# Substitutions in a minibinder against an Austropuccinia psidii protein

The binder covers a mostly helical surface of the target, where aromatic and aliphatic side chains lie among serines and other polar residues, with an aspartate on one side and a short loop on the other. The target is a reverse transcriptase Ty1/copia-type domain-containing protein from Austropuccinia psidii MF-1, and the sequence used may be a single domain of it.

Target sequence: MLGVKITHDKNFISLDQQHFIESLLKLYGMGKCKPVSTPLPPQAHMGPASEDELARFKELKISYRSAIGSINYLSTASRPDLSYAVSSLSQFLENPGINHWNNFLHVLKYLNGSQDVGLV

Starting binder sequence: SSEVKIALTDLKVEVLMVVYQDRRLKRAGLSLEERKRALRGPFRNIKRQFRRARRKMSPEDSRELYRRFREFLAEVAKENPDLRDDLFDIIRDQ

A model of the two together, with the target as the first chain:
């Protein structure tokens, strides 16, 4: 009984996560992205944004806070493997640059390649 | 405008998170009435966020935000019929 319950809950959680991830990919224009195998690239450029990087991000007219909020929600709900990436990206909520945005897009590529991963 | 685009993305993310929360509650065995009760606060928060965003906008931008957000809510409601009334309530009486 317990083993069947756990397996059933795990499968349902994966399906619900998959719908949410697909919605995020669609929202951010990443529906056809090439998946990657890590939440952040090796040696990710995560330092404070330069003036140029700040300006380039502003030109996109995108809410950084909402983007980070979405993956933070996912990390607490079913994806603790995102915790470091979310924590790192959250440091720049006040002054995000294009470098931080590109790292967020990398997280989405990782999610695209790992939609069935998660805690039960 | 950039204000409309930013506000719209913020609102869409909040709606998607509430929809995901509803799916998790449904899988946890909550009845429709129990889920609506649990989501009442979250939906009310989105409604307040929508009103707040529009008050900061020109009349033209406010109408554009309403139109685009309504279109999004209609799409979400098609895929989540149990939430249809709650979704459209977000933009009611604006």
């Amino acid at each position: 009984m317990l083993g069947v319950k756990i397996t059933h809950d795990k499968n349902f959680i994966s399906l619900d996560q998959q719908h949410f991830i697909e919605s995020l990919l669609k929202l951010y224009g990443m529906g056809k992205c090439k998946p990657v195998s890590t939440p952040l690239p090796p040696q990710a450029h995560m330092g404070p944004a330069s003036e140029d990087e700040l300006a380039r991000f502003k030109e996109l007219k995108i809410s950084y806070r909402s983007a980070i909020g979405s993956i933070n929600y996912l990390s607490t709900a079913s994806r603790p493997d995102l915790s470091y990436a979310v924590s790192s990206l959250s440091q720049f909520l006040e002054n995000p640059g294009i470098n931080h945005w590109n790292n967020f897009l990398h997280v989405l590529k990782y999610l695209n390649g790992s939609q069935d991963v998660g805690l039960v | 405008s950039s204000e409309v685009k930013i506000a719209l993305t913020d609102l869409k993310v909040e709606v998607l998170m509430v929809v995901y929360q509803d799916r998790r509650l449904k899988r946890a065995g909550l009845s429709l009435e129990e889920r609506k009760r649990a989501l009442r606060g979250p939906f009310r928060n989105i409604k307040r966020q929508f009103r707040r965003a529009r008050r900061k906008m020109s009349p033209e931008d406010s109408r554009e935000l309403y139109r685009r957000f309504r279109e999004f809510l209609a799409e979400v409601a098609k895929e989540n019929p149990d939430l249809r009334d709650d979704l459209f309530d977000i933009i009611r009486d604006q």

The 94-residue binder meets this surface through its first helix. Each candidate carries substitutions in the binder and is compared with the parent, the best design up to that point. All structures and binding changes are computational predictions, not laboratory measurements.

## The aromatic patch and the neighbouring aspartate

With Y20L, the modelled interface deteriorates. Binder Tyr20 lies against target Asp16, Gln17, Phe20 and Tyr73 and hydrogen-bonds to Ser78. Leucine keeps most of this packing but loses Gln17 and the hydrogen bond, suggesting that a purely aliphatic side chain suits this partly polar site less well.

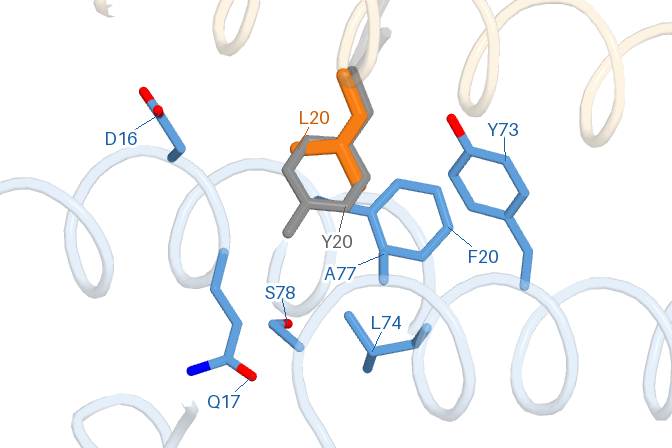
Y20L, with the old side chain in gray, the new one in orange and target residues, including Asp16, Phe20, Tyr73 and Ser78, in blue. Dashes in these pictures mark polar contacts in a single prediction; the text goes by what most predictions agree on, which may be fewer bonds.

Y20R causes a large deterioration in the modelled interface. Arginine keeps the hydrogen bond to target Ser78 and forms a salt bridge with Asp16, as does binder Arg24. However, binder Arg27 loses its own bridge to Asp16, Arg24 leaves target Ala77, and Val13 leaves target Ser66. Crowding positive charges around one carboxylate may disturb the surrounding fit.

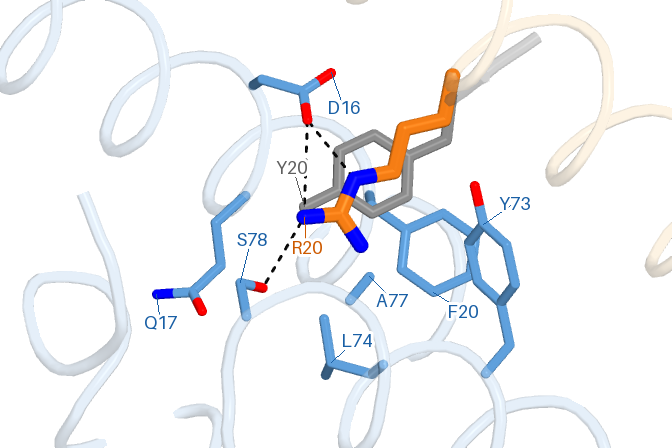
Y20R beside target Asp16, Phe20, Tyr73 and Ser78.

The modelled interface also deteriorates sharply with M17R. Binder Met17 rests on target Phe20 and Tyr73, whereas arginine reaches only Tyr73. A charged group is probably a poor match for this hydrophobic patch.

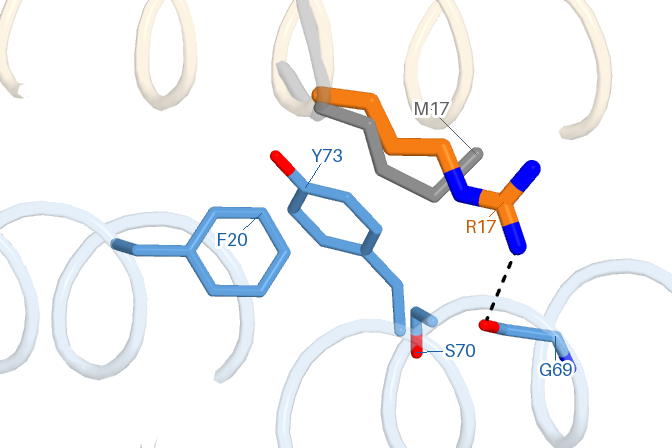
M17R with target Phe20, Gly69, Ser70 and Tyr73.

R23S improves the modelled interface. Binder Arg23 packs against target Asp16 and His19; serine gives up His19 but hydrogen-bonds to Asp16. Binder Arg24 also gains a hydrogen bond to the backbone of target Ala77. These polar contacts may account for the gain, and the candidate becomes the parent.

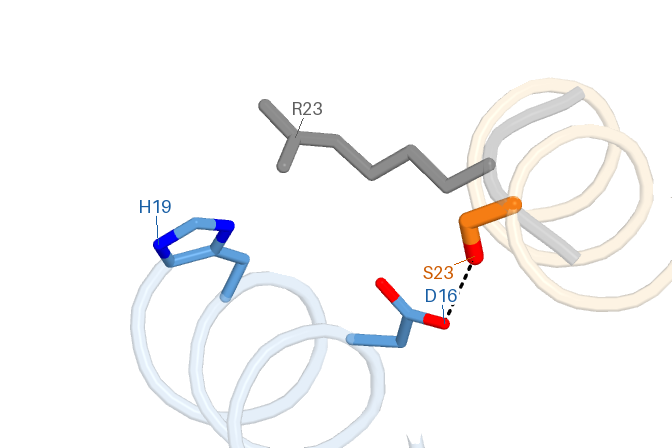
R23S next to target Asp16 and His19.

## The target loop and the aromatic patch

With S2E+I6N, the modelled interface deteriorates strongly. Binder position 2 still touches target Lys61, with no salt bridge from the glutamate, while Asn6 trades the packing of isoleucine on Lys61 for a hydrogen bond to its backbone. Losing hydrophobic contact could be costly, but the two effects cannot be separated.

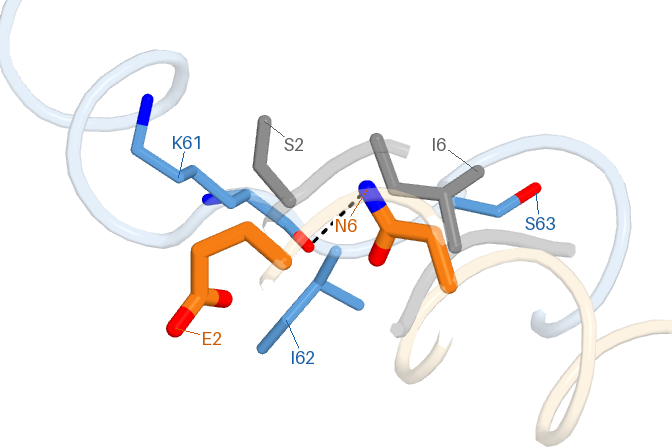
S2E+I6N beside target Lys61, Ile62 and Ser63.

For T9Q, the modelled interface improves. Binder Thr9 touches target Tyr28, whereas the longer glutamine hydrogen-bonds to the backbone of Lys61 and Ser63. An amide can both donate and accept hydrogen bonds, which plausibly helps it anchor the helix to this loop. T9Q joins R23S in the parent.

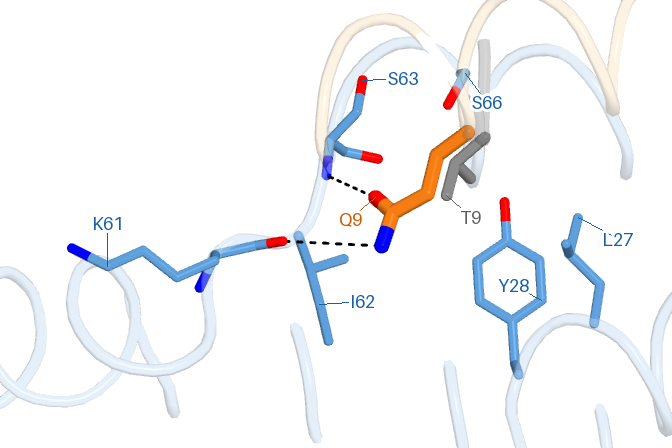
T9Q with target Tyr28, Lys61, Ser63 and Ser66.

K5S+Y20H improves the modelled interface. Binder Lys5 only grazes target Lys61, while serine hydrogen-bonds to its backbone. Binder His20 keeps a ring against target Asp16, Phe20 and Tyr73 and hydrogen-bonds to Tyr73, giving up the contacts of tyrosine with Gln17, Leu74 and Ser78.

New packing also appears between binder Gln9 and target Ile62, binder Gln21 and target Tyr73, and binder Arg24 and target Asp16. The helix seems to sit more closely, although neither substitution can be credited alone. Both are carried forward.

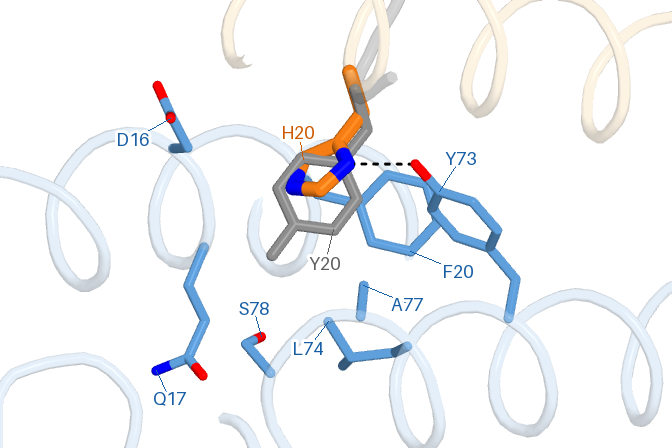
Y20H among target Asp16, Gln17, Phe20, Tyr73 and Ser78.

## Around target Asp16 and away from the interface

Q21F+R27Y makes the modelled interface deteriorate. Binder Gln21 packs against target Tyr73, which phenylalanine hardly reaches. Binder Tyr27 contacts target Asp9, abandoning the arginine's packing on Phe12 and Leu15 and its salt bridge with Asp16. A new hydrogen bond from binder His20 to target Asp16 apparently does not compensate for the combined losses.

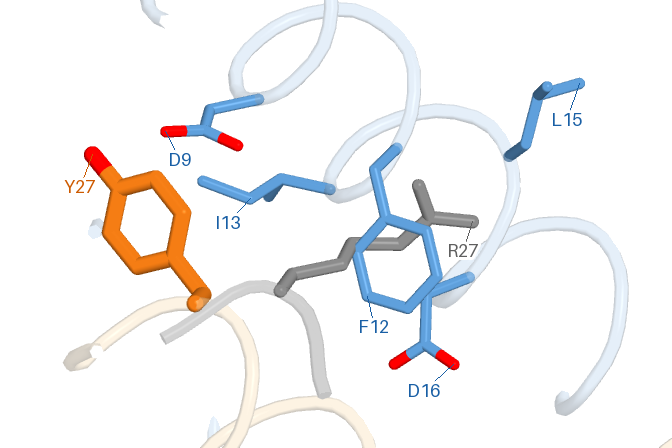
R27Y with target Asp9, Phe12, Leu15 and Asp16.

The reversion S23R leaves the modelled interface essentially unchanged, and the parent keeps serine. Arginine replaces the hydrogen bond to target Asp16 with a salt bridge and touches His19 again. The earlier advantage of serine may therefore depend on the rest of the binder, which has since changed.

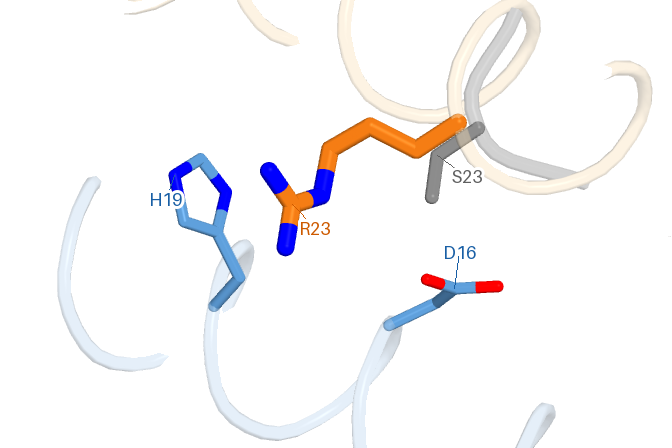
S23R beside target Asp16 and His19.

E75Q has no appreciable effect on the modelled interface and is not retained. Position 75 lies in the binder's third helix, where neither residue makes a consistent target contact, so removing the charge probably matters little.

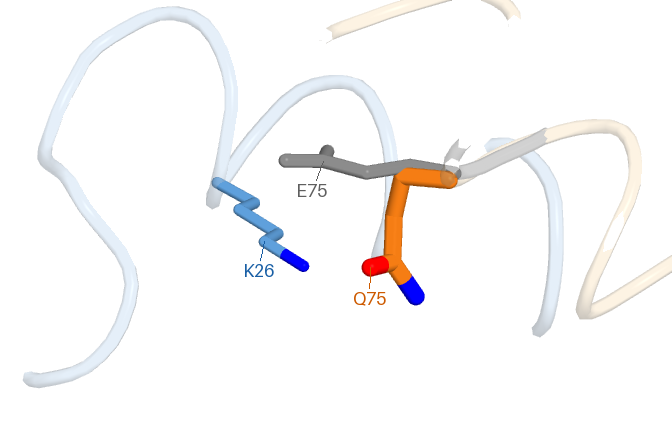
E75Q shown with target Lys26.

## The aromatic patch and its flanks

The modelled interface deteriorates with M17L. Like methionine, leucine contacts target Phe20 and Tyr73, but binder Gln21 loses Tyr73, and binder Arg24 loses its packing on target Asp16 and its hydrogen bond to Ala77. The shape of leucine may shift the adjoining turns of the helix.

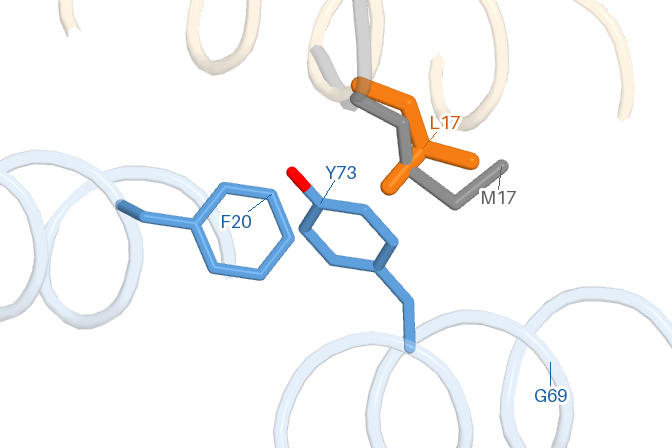
M17L against target Phe20, Gly69 and Tyr73.

With K12F+R24K, the modelled interface deteriorates. Binder Phe12 contacts target Leu27 just as lysine does, without finding a new partner. Binder Lys24 only brushes target Ala77, losing the arginine's backbone hydrogen bond there and its packing on Asp16. The contacts point toward position 24, although the pair does not isolate it.

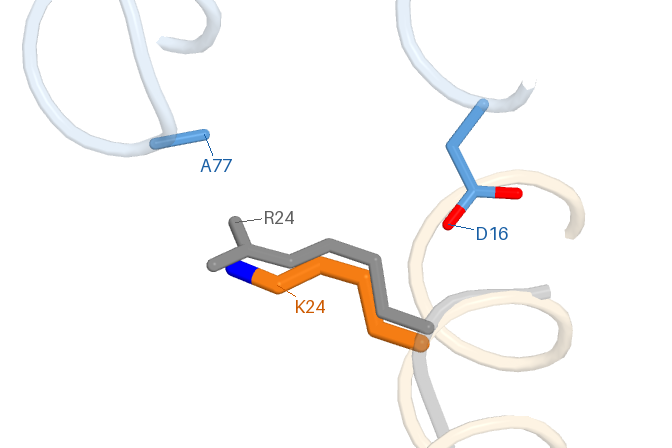
R24K with target Asp16 and Ala77.

Q21Y+R24K likewise brings a deterioration in the modelled interface. Binder Tyr21 makes only marginal contact with target Tyr73, and Lys24 scarcely reaches target Asp16 or Ala77. The recurrence suggests that positive charge alone cannot replace the guanidinium group of Arg24, but the tyrosine may also contribute.

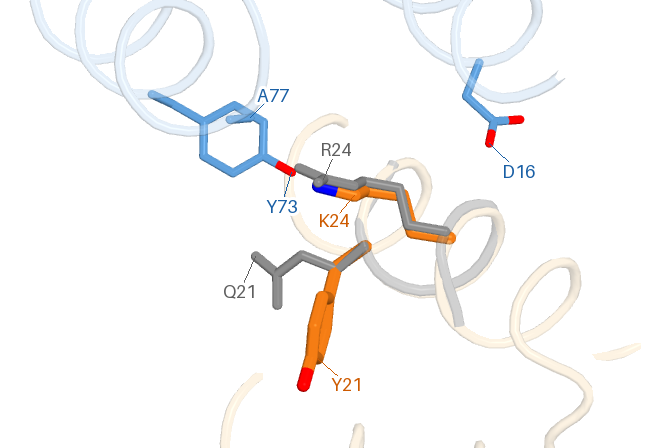
Q21Y+R24K near target Asp16, Tyr73 and Ala77.

Under M17I, the modelled interface holds steady, and methionine stays in the parent. Isoleucine keeps the packing on target Phe20 and Tyr73 without the neighbouring losses seen with leucine. Since these two residues are isomers, shape appears to matter here as well as hydrophobicity.

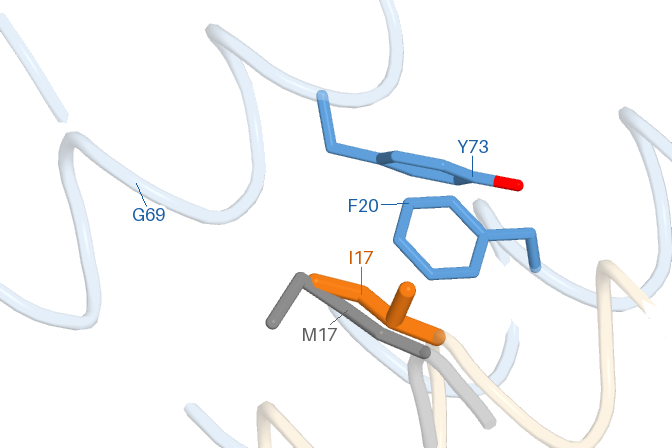
M17I against target Phe20, Gly69 and Tyr73.

M17P makes the modelled interface deteriorate severely. Proline still touches target Phe20 and Tyr73, and binder Leu16 gains contact with target Leu24, but binder Asp10 and Gln21 lose their packing on target Ser66 and Tyr73, respectively. Proline lacks the backbone NH needed for helical hydrogen bonding and probably distorts the binding helix.

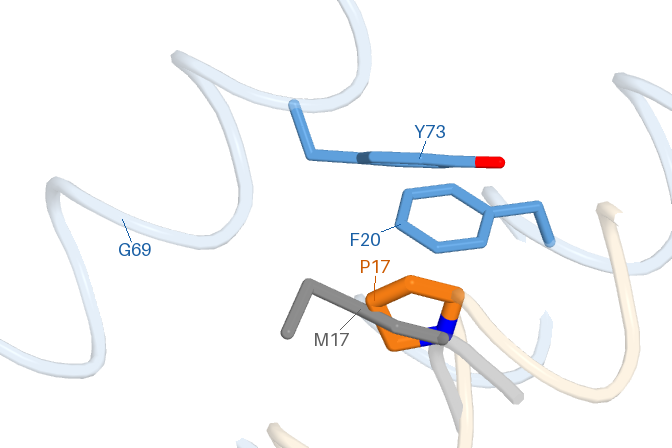
M17P against target Phe20, Gly69 and Tyr73.

With S23H, the modelled interface stays about the same, and the substitution is not kept. Histidine packs against target Asp16 in place of the serine's hydrogen bond, and binder Gln21 loses contact with target Tyr73. Neither lost contact seems essential on its own.

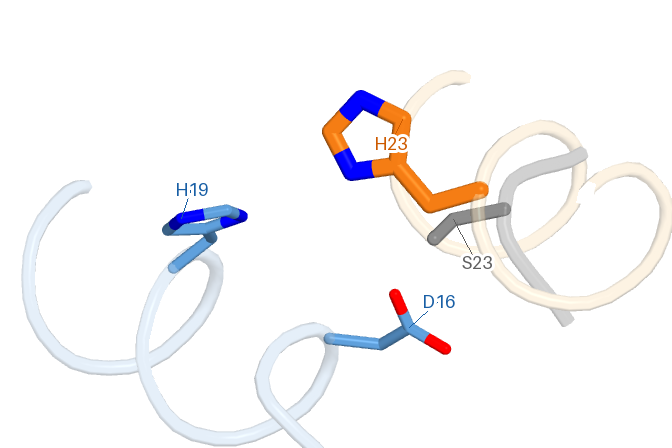
S23H next to target Asp16 and His19.

A large deterioration in the modelled interface follows H20M+R24V. Binder Met20 keeps the packing on target Asp16, Phe20 and Tyr73 but loses the hydrogen bond to Tyr73. The short Val24 loses target Ala77 and only skims Asp16, and binder Gln21 leaves target Tyr73. Removing polar anchors on adjacent turns is a likely cause, though the share of each is unknown.

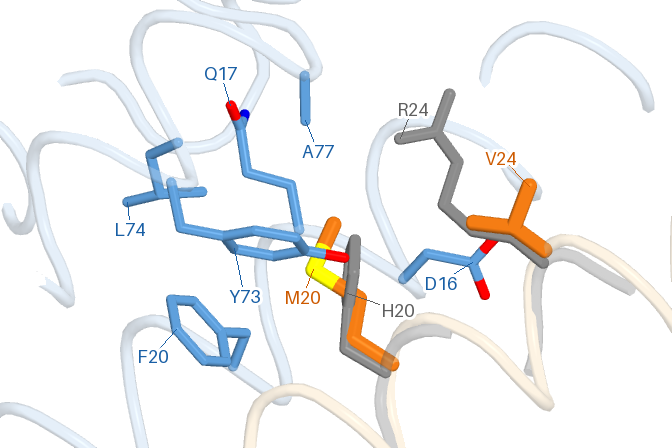
H20M+R24V with target Asp16, Phe20, Tyr73 and Ala77.

## The binder's N-terminus

S2A leaves the modelled interface much as it is, and the parent is retained. Alanine touches target Lys61 as serine does, so the hydroxyl appears dispensable.

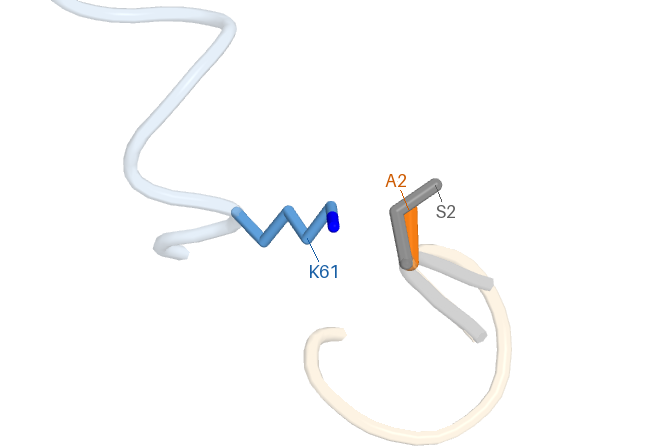
S2A beside target Lys61.

## The resulting interface

The best design carries K5S+T9Q+Y20H+R23S. Its modelled interface is greatly improved over that of the starting binder and is predicted with confidence.

Best binder sequence: SSEVSIALQDLKVEVLMVVHQDSRLKRAGLSLEERKRALRGPFRNIKRQFRRARRKMSPEDSRELYRRFREFLAEVAKENPDLRDDLFDIIRDQ

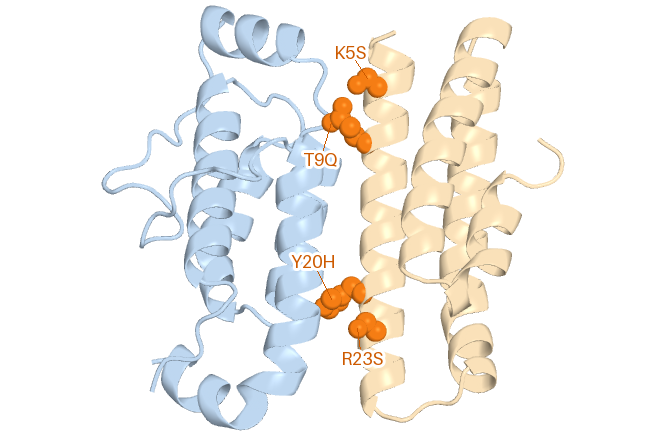
The whole final complex, with the target in pale blue, the binder in pale orange and the side chains that differ from the start as orange spheres.

The predictions favor an unbroken helix with a hydrophobic middle and polar anchors on either side. Against target Phe20 and Tyr73, binder position 17 is best served by methionine or isoleucine; leucine fits less well, and arginine and proline are to be avoided. Position 20 favors a ring that can hydrogen-bond, histidine or tyrosine, over leucine or arginine. Binder Val13 and Leu16 extend the packing, and Asp10 hydrogen-bonds to target Ser63 and Ser66, although none of these three was varied.

At the target loop from Lys61 to Ser63, the predictions favor glutamine at binder position 9 for its backbone hydrogen bonds. Ser5 adds a similar contact but was tested only together with His20. Position 2 accepts serine or alanine, while S2E+I6N is best avoided.

On the other side, the predictions favor keeping binder Arg24 against target Asp16 and Ala77, and Arg27 against Phe12, Leu15 and Asp16, although both were replaced only in double substitutions. Aromatic residues at binder positions 12 and 21 show no benefit in the pairs tested. Position 23 is more permissive, accepting serine, arginine or histidine in the best design.